Designing a minibinder against a Sedimentibacter sigma factor

The site on this RNA polymerase sigma factor from Sedimentibacter posed a problem of mixed chemistry. Its helices presented hydrophobic side chains, which gain from being buried, near charged ones, which are costly to take out of water without a polar partner. A 67-residue minibinder had to accommodate both. None of the binders described here was made or assayed; structures and binding effects alike were computed.

Target sequence: MIFYLSLIDNQEDKDKFEYIYTNFRHTMLYEAKYILRDEDMAEDAVHEAFIKIIKNISKISTENRNRLRSLLVLIVKQKSIDMIRKNEKEETDYVENIEKIQDENEEIHDEVLDKVLSIHGVRHMMGIIAELEDAYKIPLELKLFHEYSNKEIAEILDLSEGHVRIRIFRARQQIIKKYEQENE

Starting binder: MRKERIRKAFELFVEAYREFRKKGYSPEEAKRLARFYLLLYGIDAGEDLSELMKEDPEVREEYRRLD

Here is the predicted structure of the unmutated complex.
Amino acid sequence: MIFYLSLIDNQEDKDKFEYIYTNFRHTMLYEAKYILRDEDMAEDAVHEAFIKIIKNISKISTENRNRLRSLLVLIVKQKSIDMIRKNEKEETDYVENIEKIQDENEEIHDEVLDKVLSIHGVRHMMGIIAELEDAYKIPLELKLFHEYSNKEIAEILDLSEGHVRIRIFRARQQIIKKYEQENE
Amino acid sequence: MRKERIRKAFELFVEAYREFRKKGYSPEEAKRLARFYLLLYGIDAGEDLSELMKEDPEVREEYRRLD
Repeated sequence: MIFYLSLIDNQEDKDKFEYIYTNFRHTMLYEAKYILRDEDMAEDAVHEAFIKIIKNISKISTENRNRLRSLLVLIVKQKSIDMIRKNEKEETDYVENIEKIQDENEEIHDEVLDKVLSIHGVRHMMGIIAELEDAYKIPLELKLFHEYSNKEIAEILDLSEGHVRIRIFRARQQIIKKYEQENE
Repeated sequence: MRKERIRKAFELFVEAYREFRKKGYSPEEAKRLARFYLLLYGIDAGEDLSELMKEDPEVREEYRRLD
């Protein structure tokens, strides 16, 4: 902990980080170990997550413990996944998908929108989101439940803003496909 | 053009918000669910609505009154 506090300039942010570290380090390590199946790699992922937390400390709220826990879990999950995946081809996906994103965002999906507004739609929505791959789920949850901008998500996840938009777009497509397959 | 689309998105957001409020969701939950609704519509409410509220005091006030 002393190392991390040395990276922080003001006392308010030091107190915030100390609270996060003390209360959530074990939870983050557990999540990292579950993904990585390697204790040393999991410690490295938690370390990288704390560095990211420090860089973004002013944007992190500690007022709701459950929301904070969810955010910290998302950050450490992303760092764990990054350690597994070395040579991701992010630029190719970005270029190919820009034109598709523009076209599909303008398409209206009235039947899906009606299902979302149904009395059971929210419960079903949460189930669909829970089934998404982490590459799409993590940026989506940061956007929707933690209300970060695309720029903030990009900084937290070490992605370009364009890649954040692509991943949220793909999350949207998968959600729509799941709803369409359900023929109510 | 762009502003017209964003203004339409705000109207849809308010409509979705009110439907979720009728179902018993809190103001904060209903706002988050309305953002999800707009995402499925193809509009990023966190980016587009924030910009509109900076430029239009009536929109900003109407958003504030949703509670």

In the starting model, the binder's second helix laid Phe36, Tyr37, Leu39 and Leu40 against hydrophobic target residues. Binder Arg35 paired with target Glu147, and loop residues Asp44 and Glu47 with target Lys143. Each mutant was built on the running best, and its mutations were kept only if it improved on that design.

With Glu19 to Asp and Tyr37 to Phe, the binder was predicted to bind less strongly. Glu19, in the first helix, had made no steady contact, while Tyr37 had rested against target Leu117. The mutant could not be placed reliably on the target, and the effects of the shorter acid and the missing hydroxyl could not be separated.

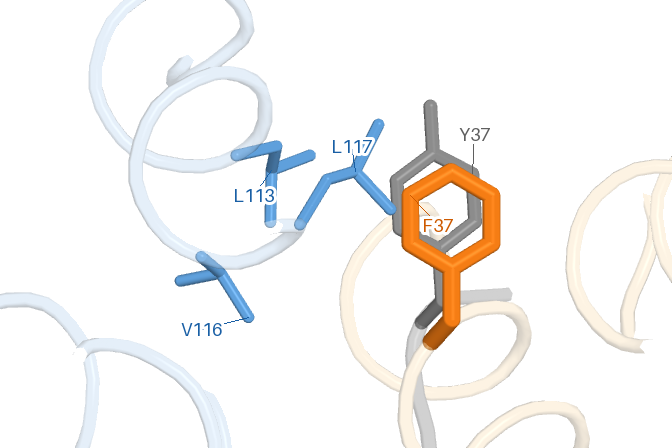
Tyr37 to Phe, with the old side chain in gray, the new in orange, and target Leu113, Val116 and Leu117 in blue. The close-ups each come from a single predicted structure, whose polar contacts are dashed; a bond that most other predictions lack is treated as absent in the text.

The mutant Leu33 to Lys was classified, by prediction, as strongly affinity-reducing. Leu33, in the second helix, had only grazed target Val122, yet with lysine no dependable binding arrangement emerged. A charge was probably poorly tolerated so near a hydrophobic surface.

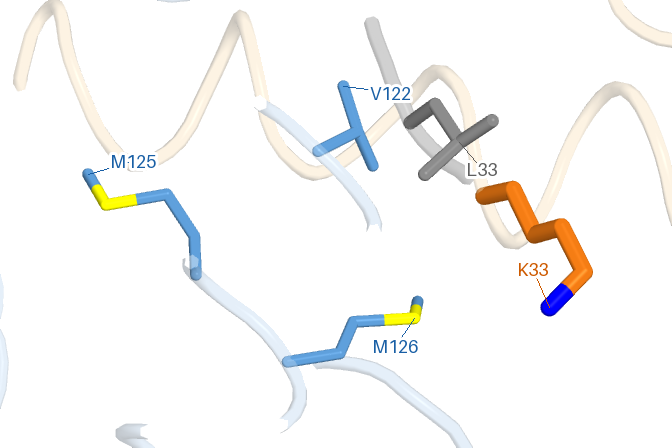
Leu33 to Lys, beside target Val122, Met125 and Met126.

Checked in silico, Phe36 to Ala with Leu40 to His looked like a large downgrade. Phe36 had nestled among target Met125, Ile129, Leu144 and Ile175, while Leu40 had touched Ile175 and hydrogen-bonded through its backbone to target Arg172. The mutant's position was uncertain. Lost hydrophobic packing was a likely cause, though this pair did not show each mutation's share.

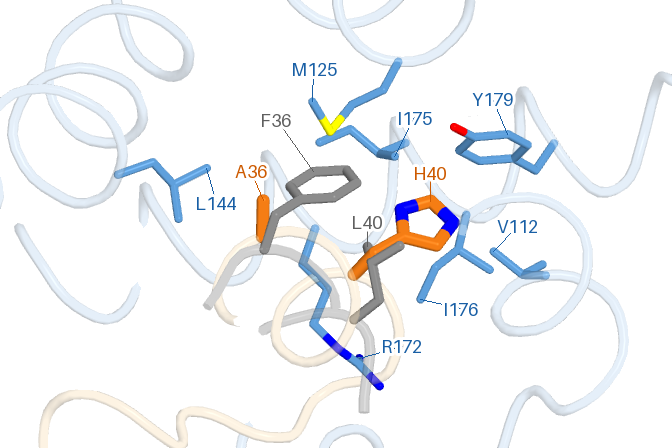
Phe36 to Ala and Leu40 to His, laid onto the earlier pose, with target Met125, Leu144, Arg172 and Ile175.

Phe36 to Asp was expected to lower affinity greatly. A short carboxylate replaced the ring that had filled that hydrophobic cluster, and no trustworthy complex resulted. Aspartate would presumably both leave a gap and resist being stripped of water.

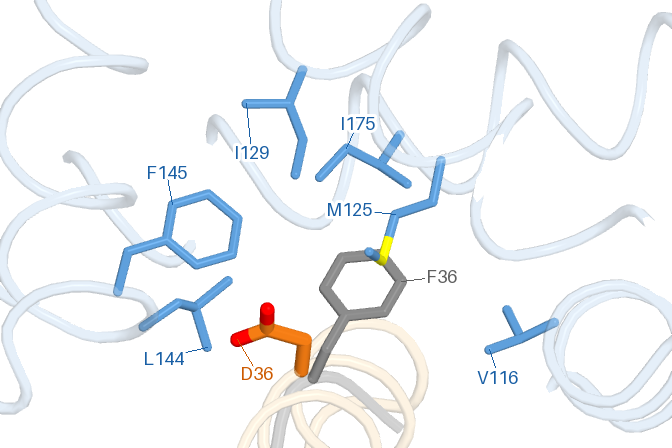
Phe36 to Asp, laid onto the earlier pose, with target Met125, Ile129, Leu144 and Ile175.

Carrying Leu40 to Ala, the binder formed a modelled interaction far weaker than that of the running best, and its placement became unreliable. Alanine could in principle still offer the backbone hydrogen bond to target Arg172, so the result pointed to leucine's side chain and its packing against target Ile175.

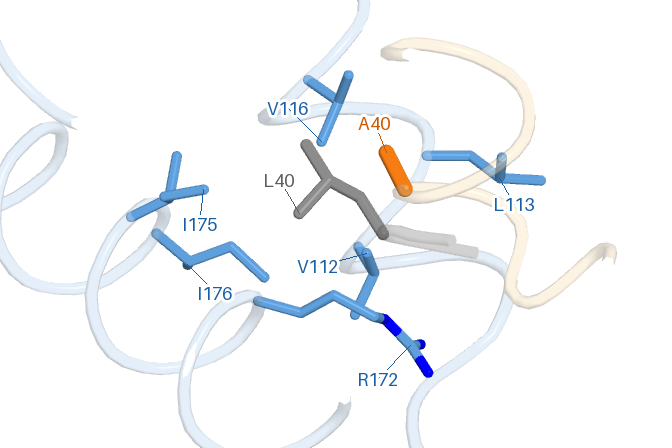
Leu40 to Ala, near target Val116, Arg172 and Ile175.

Once Leu40 to Tyr and Asp44 to Gln were made, the binder was predicted to grip far more loosely than the running best. Asp44 had formed a salt bridge with target Lys143 and a hydrogen bond with Asn150; the new contacts could not be established. Crowding near target Ile175, loss of the negative charge, or both may have been responsible.

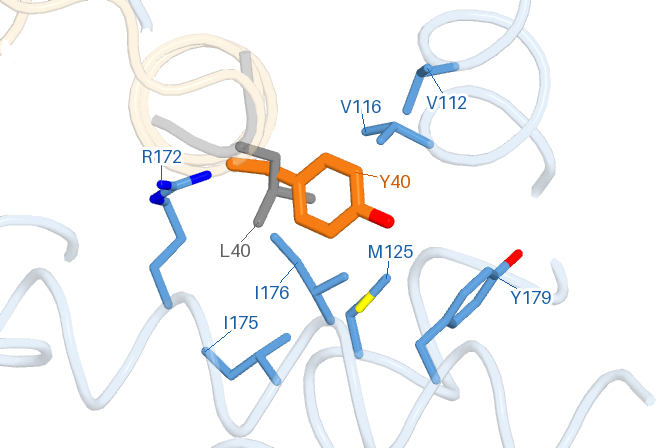
Leu40 to Tyr, near target Arg172, Ile175 and Tyr179.

With Tyr25 to Lys, the binder was predicted to bind much less strongly. Tyr25 lay in the loop before the second helix and had no steady target partner, and the mutant had no well-defined position. The contacts did not explain this result.

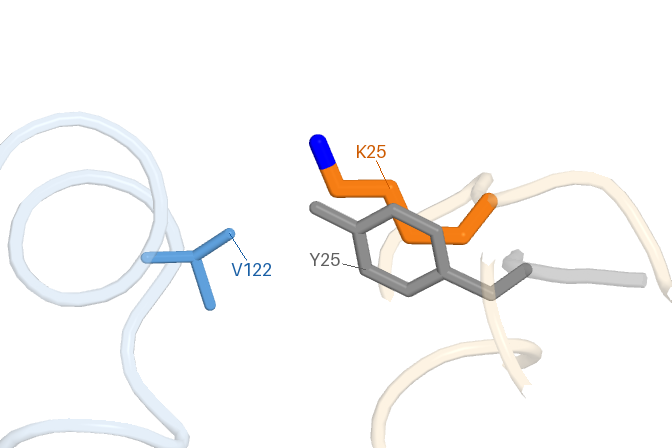
Tyr25 to Lys, with target Val122.

The mutant combining Arg35 to Leu and Ser50 to Tyr was classified, by prediction, as affinity-enhancing, and became the running best. Leu35 lay against target Glu147 in place of the old salt bridge. In the third helix, where serine had made no steady contact, Tyr50 reached target Glu147, Tyr148 and Ser149 and hydrogen-bonded to the backbone of Lys143. The binder also shifted: its Phe20 moved from target Val122 to Val116, and its Asp44 lost the salt bridge to Lys143. The tyrosine's added surface plausibly helped, but neither mutation was tested alone.

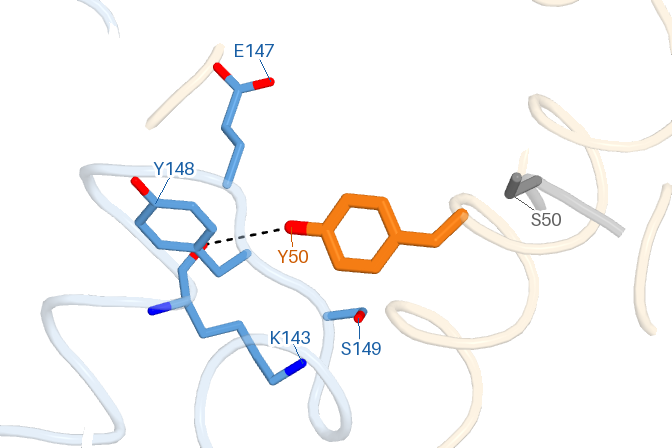
Ser50 to Tyr, with target Lys143, Glu147, Tyr148 and Ser149.

Checked in silico, Tyr37 to Gln with Leu39 to Phe looked like a downgrade. In the running best, Tyr37 covered target Leu113, Val116 and Leu117; in the shifted mutant, glutamine met Val122 instead. Phe39 kept leucine's backbone hydrogen bond to target Arg172 and added packing against Leu140, Leu144, Ile168 and Arg172. Whatever that offered may have been outweighed by removing a ring from the first hydrophobic patch.

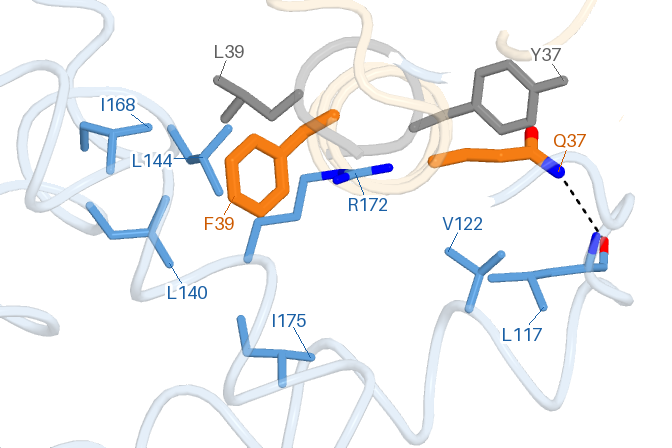
Tyr37 to Gln and Leu39 to Phe, with target Leu117, Val122, Leu140, Leu144, Ile168 and Arg172.

Lys31 to Arg was expected to leave affinity about intact, and was not kept. Where this second-helix lysine had no steady contact, arginine formed a salt bridge with target Glu147 but approached the like charge of target Arg67. Binder Tyr50 and Tyr63 also lost hydrogen bonds to the target, so gains and losses may have cancelled.

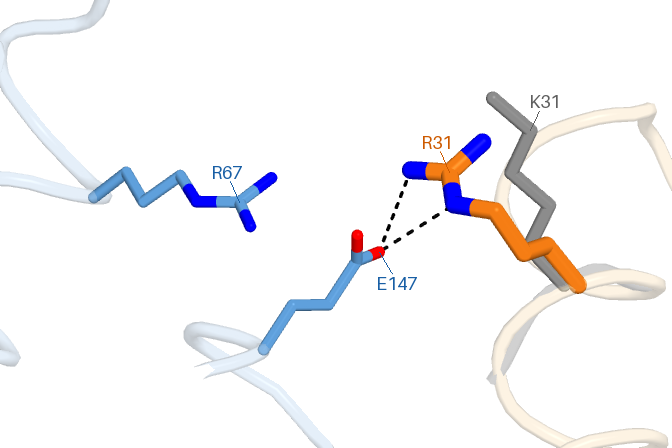
Lys31 to Arg, with target Arg67 and Glu147.

Carrying Leu40 to Gln, the binder formed a computed interaction far weaker than that of the running best. Leucine had lain against target Ile175 and Tyr179, whereas the mutant could not be positioned with confidence. Glutamine is roughly leucine's size but polar, which suggested that this position needed hydrophobicity as well as volume.

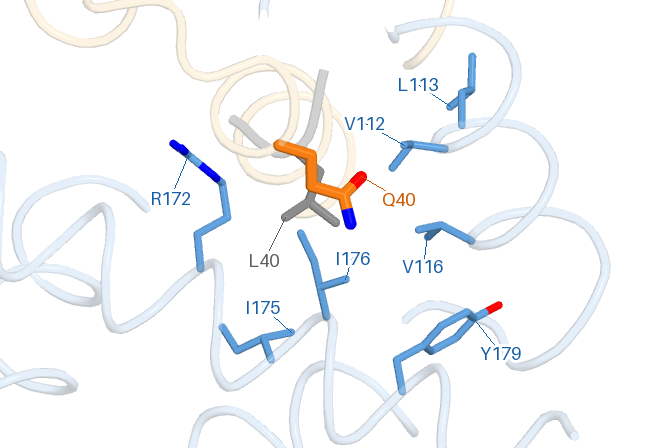
Leu40 to Gln, near target Arg172, Ile175 and Tyr179.

Once Tyr50 to Asn was made, the binder was predicted to grip more loosely than the running best. Asparagine kept tyrosine's partners and added a hydrogen bond to the backbone of target Tyr148. Elsewhere, binder Lys54 gained a salt bridge to target Glu152 while binder Glu47 lost one to Lys143. The local contacts did not explain the decline, although a broad ring may bury more surface than a small amide.

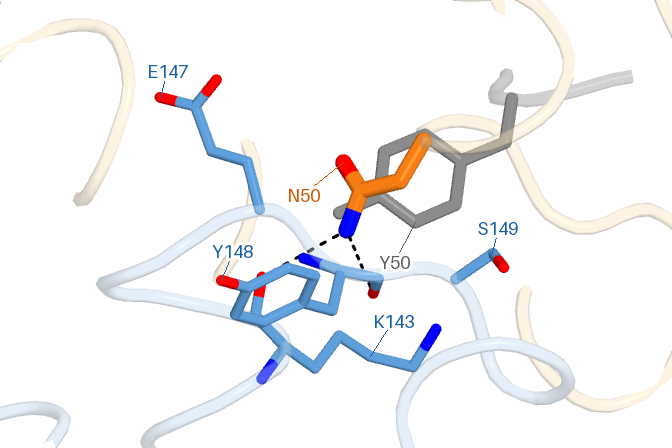
Tyr50 to Asn, with target Lys143, Glu147, Tyr148 and Ser149.

With Ala45 to Pro, the binder was predicted to bind more strongly, and this mutant became the running best. The loop alanine had lacked a steady contact, but proline leaned on target Lys143. Neighbouring Asp44 regained its salt bridge to that lysine as binder Glu47 lost its own, and binder Tyr41 reached target Ile108. Proline restricts the backbone, and may have held the loop in a shape suited to binding.

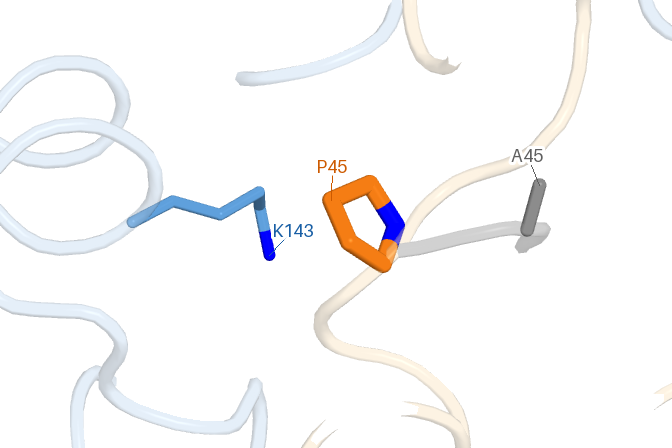
Ala45 to Pro, with the old binder laid onto the new pose beside target Lys143.

The mutant combining Phe20 to Val and Tyr37 to Leu was classified, by prediction, as strongly affinity-reducing. Phe20, in the first helix, had covered target Val116 and Leu117, whereas valine met Val122. Leu37 retained target Leu113 and Val116 but not Leu117. The binder shifted, and its Lys23 lost a hydrogen bond to the Leu117 backbone. The smaller pair apparently could not span this patch, despite being hydrophobic.

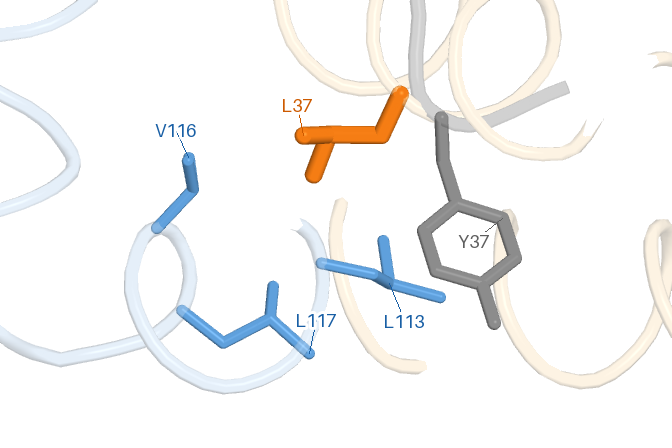
Tyr37 to Leu, with target Leu113, Val116 and Leu117.

Checked in silico, Leu35 to Tyr looked like a large downgrade. Leucine had touched target Glu147, while tyrosine lay against Lys143 and Leu144. Binder Pro45 lost its contact with Lys143, and Gly46 its backbone hydrogen bond with target Asn150, suggesting that the bulky ring had displaced the binder's loop.

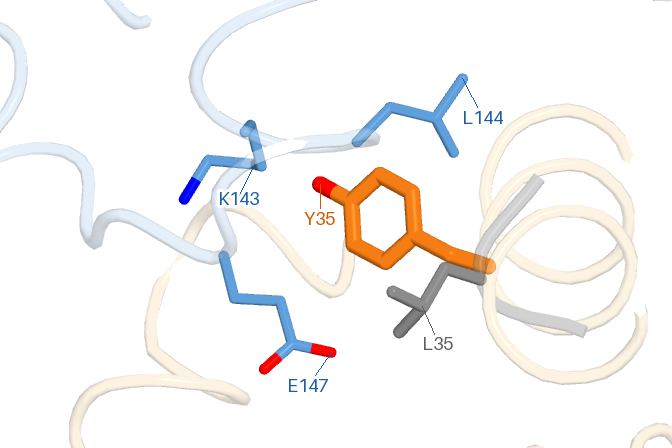
Leu35 to Tyr, with target Lys143, Leu144 and Glu147.

The best design overall carried Arg35 to Leu, Ala45 to Pro and Ser50 to Tyr. It was predicted to bind far better than the starting binder, and its interface was modelled with confidence.

Final binder: MRKERIRKAFELFVEAYREFRKKGYSPEEAKRLALFYLLLYGIDPGEDLYELMKEDPEVREEYRRLD

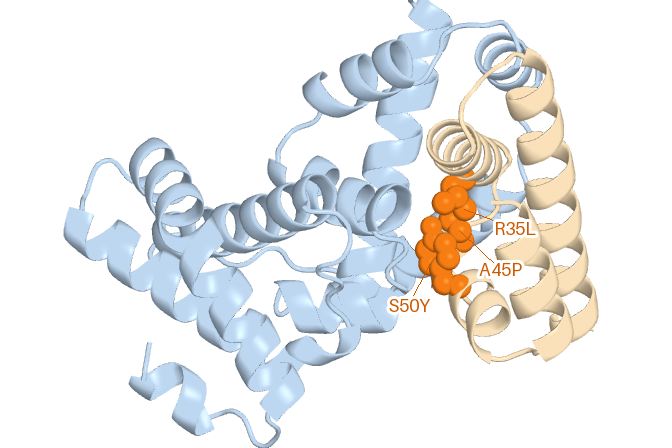
The whole final complex, with the target in pale blue, the binder in pale orange and the side chains that differ from the start as orange spheres.

For this target, the predictions favored a hydrophobic face on the binder's second helix, with Phe36 against target Met125, Leu144, Ile175 and Tyr179, and Leu40 against the last two. They favored a nonpolar residue at binder position 33, and the aromatic pair Phe20 and Tyr37 over target Val116 and Leu117, although those two were changed only in double mutants. Along the polar edge, the preferred binder had Leu35 beside target Glu147, an acidic Asp44 and a rigid Pro45 at target Lys143, and a ring at position 50 able both to pack and to hydrogen-bond.

The predictions argued against charge at binder positions 33 and 36, a small or polar residue at 40, tyrosine at 35, and lysine in place of Tyr25. They also gave no reward to an added salt bridge or hydrogen bond when existing contacts were lost in the exchange.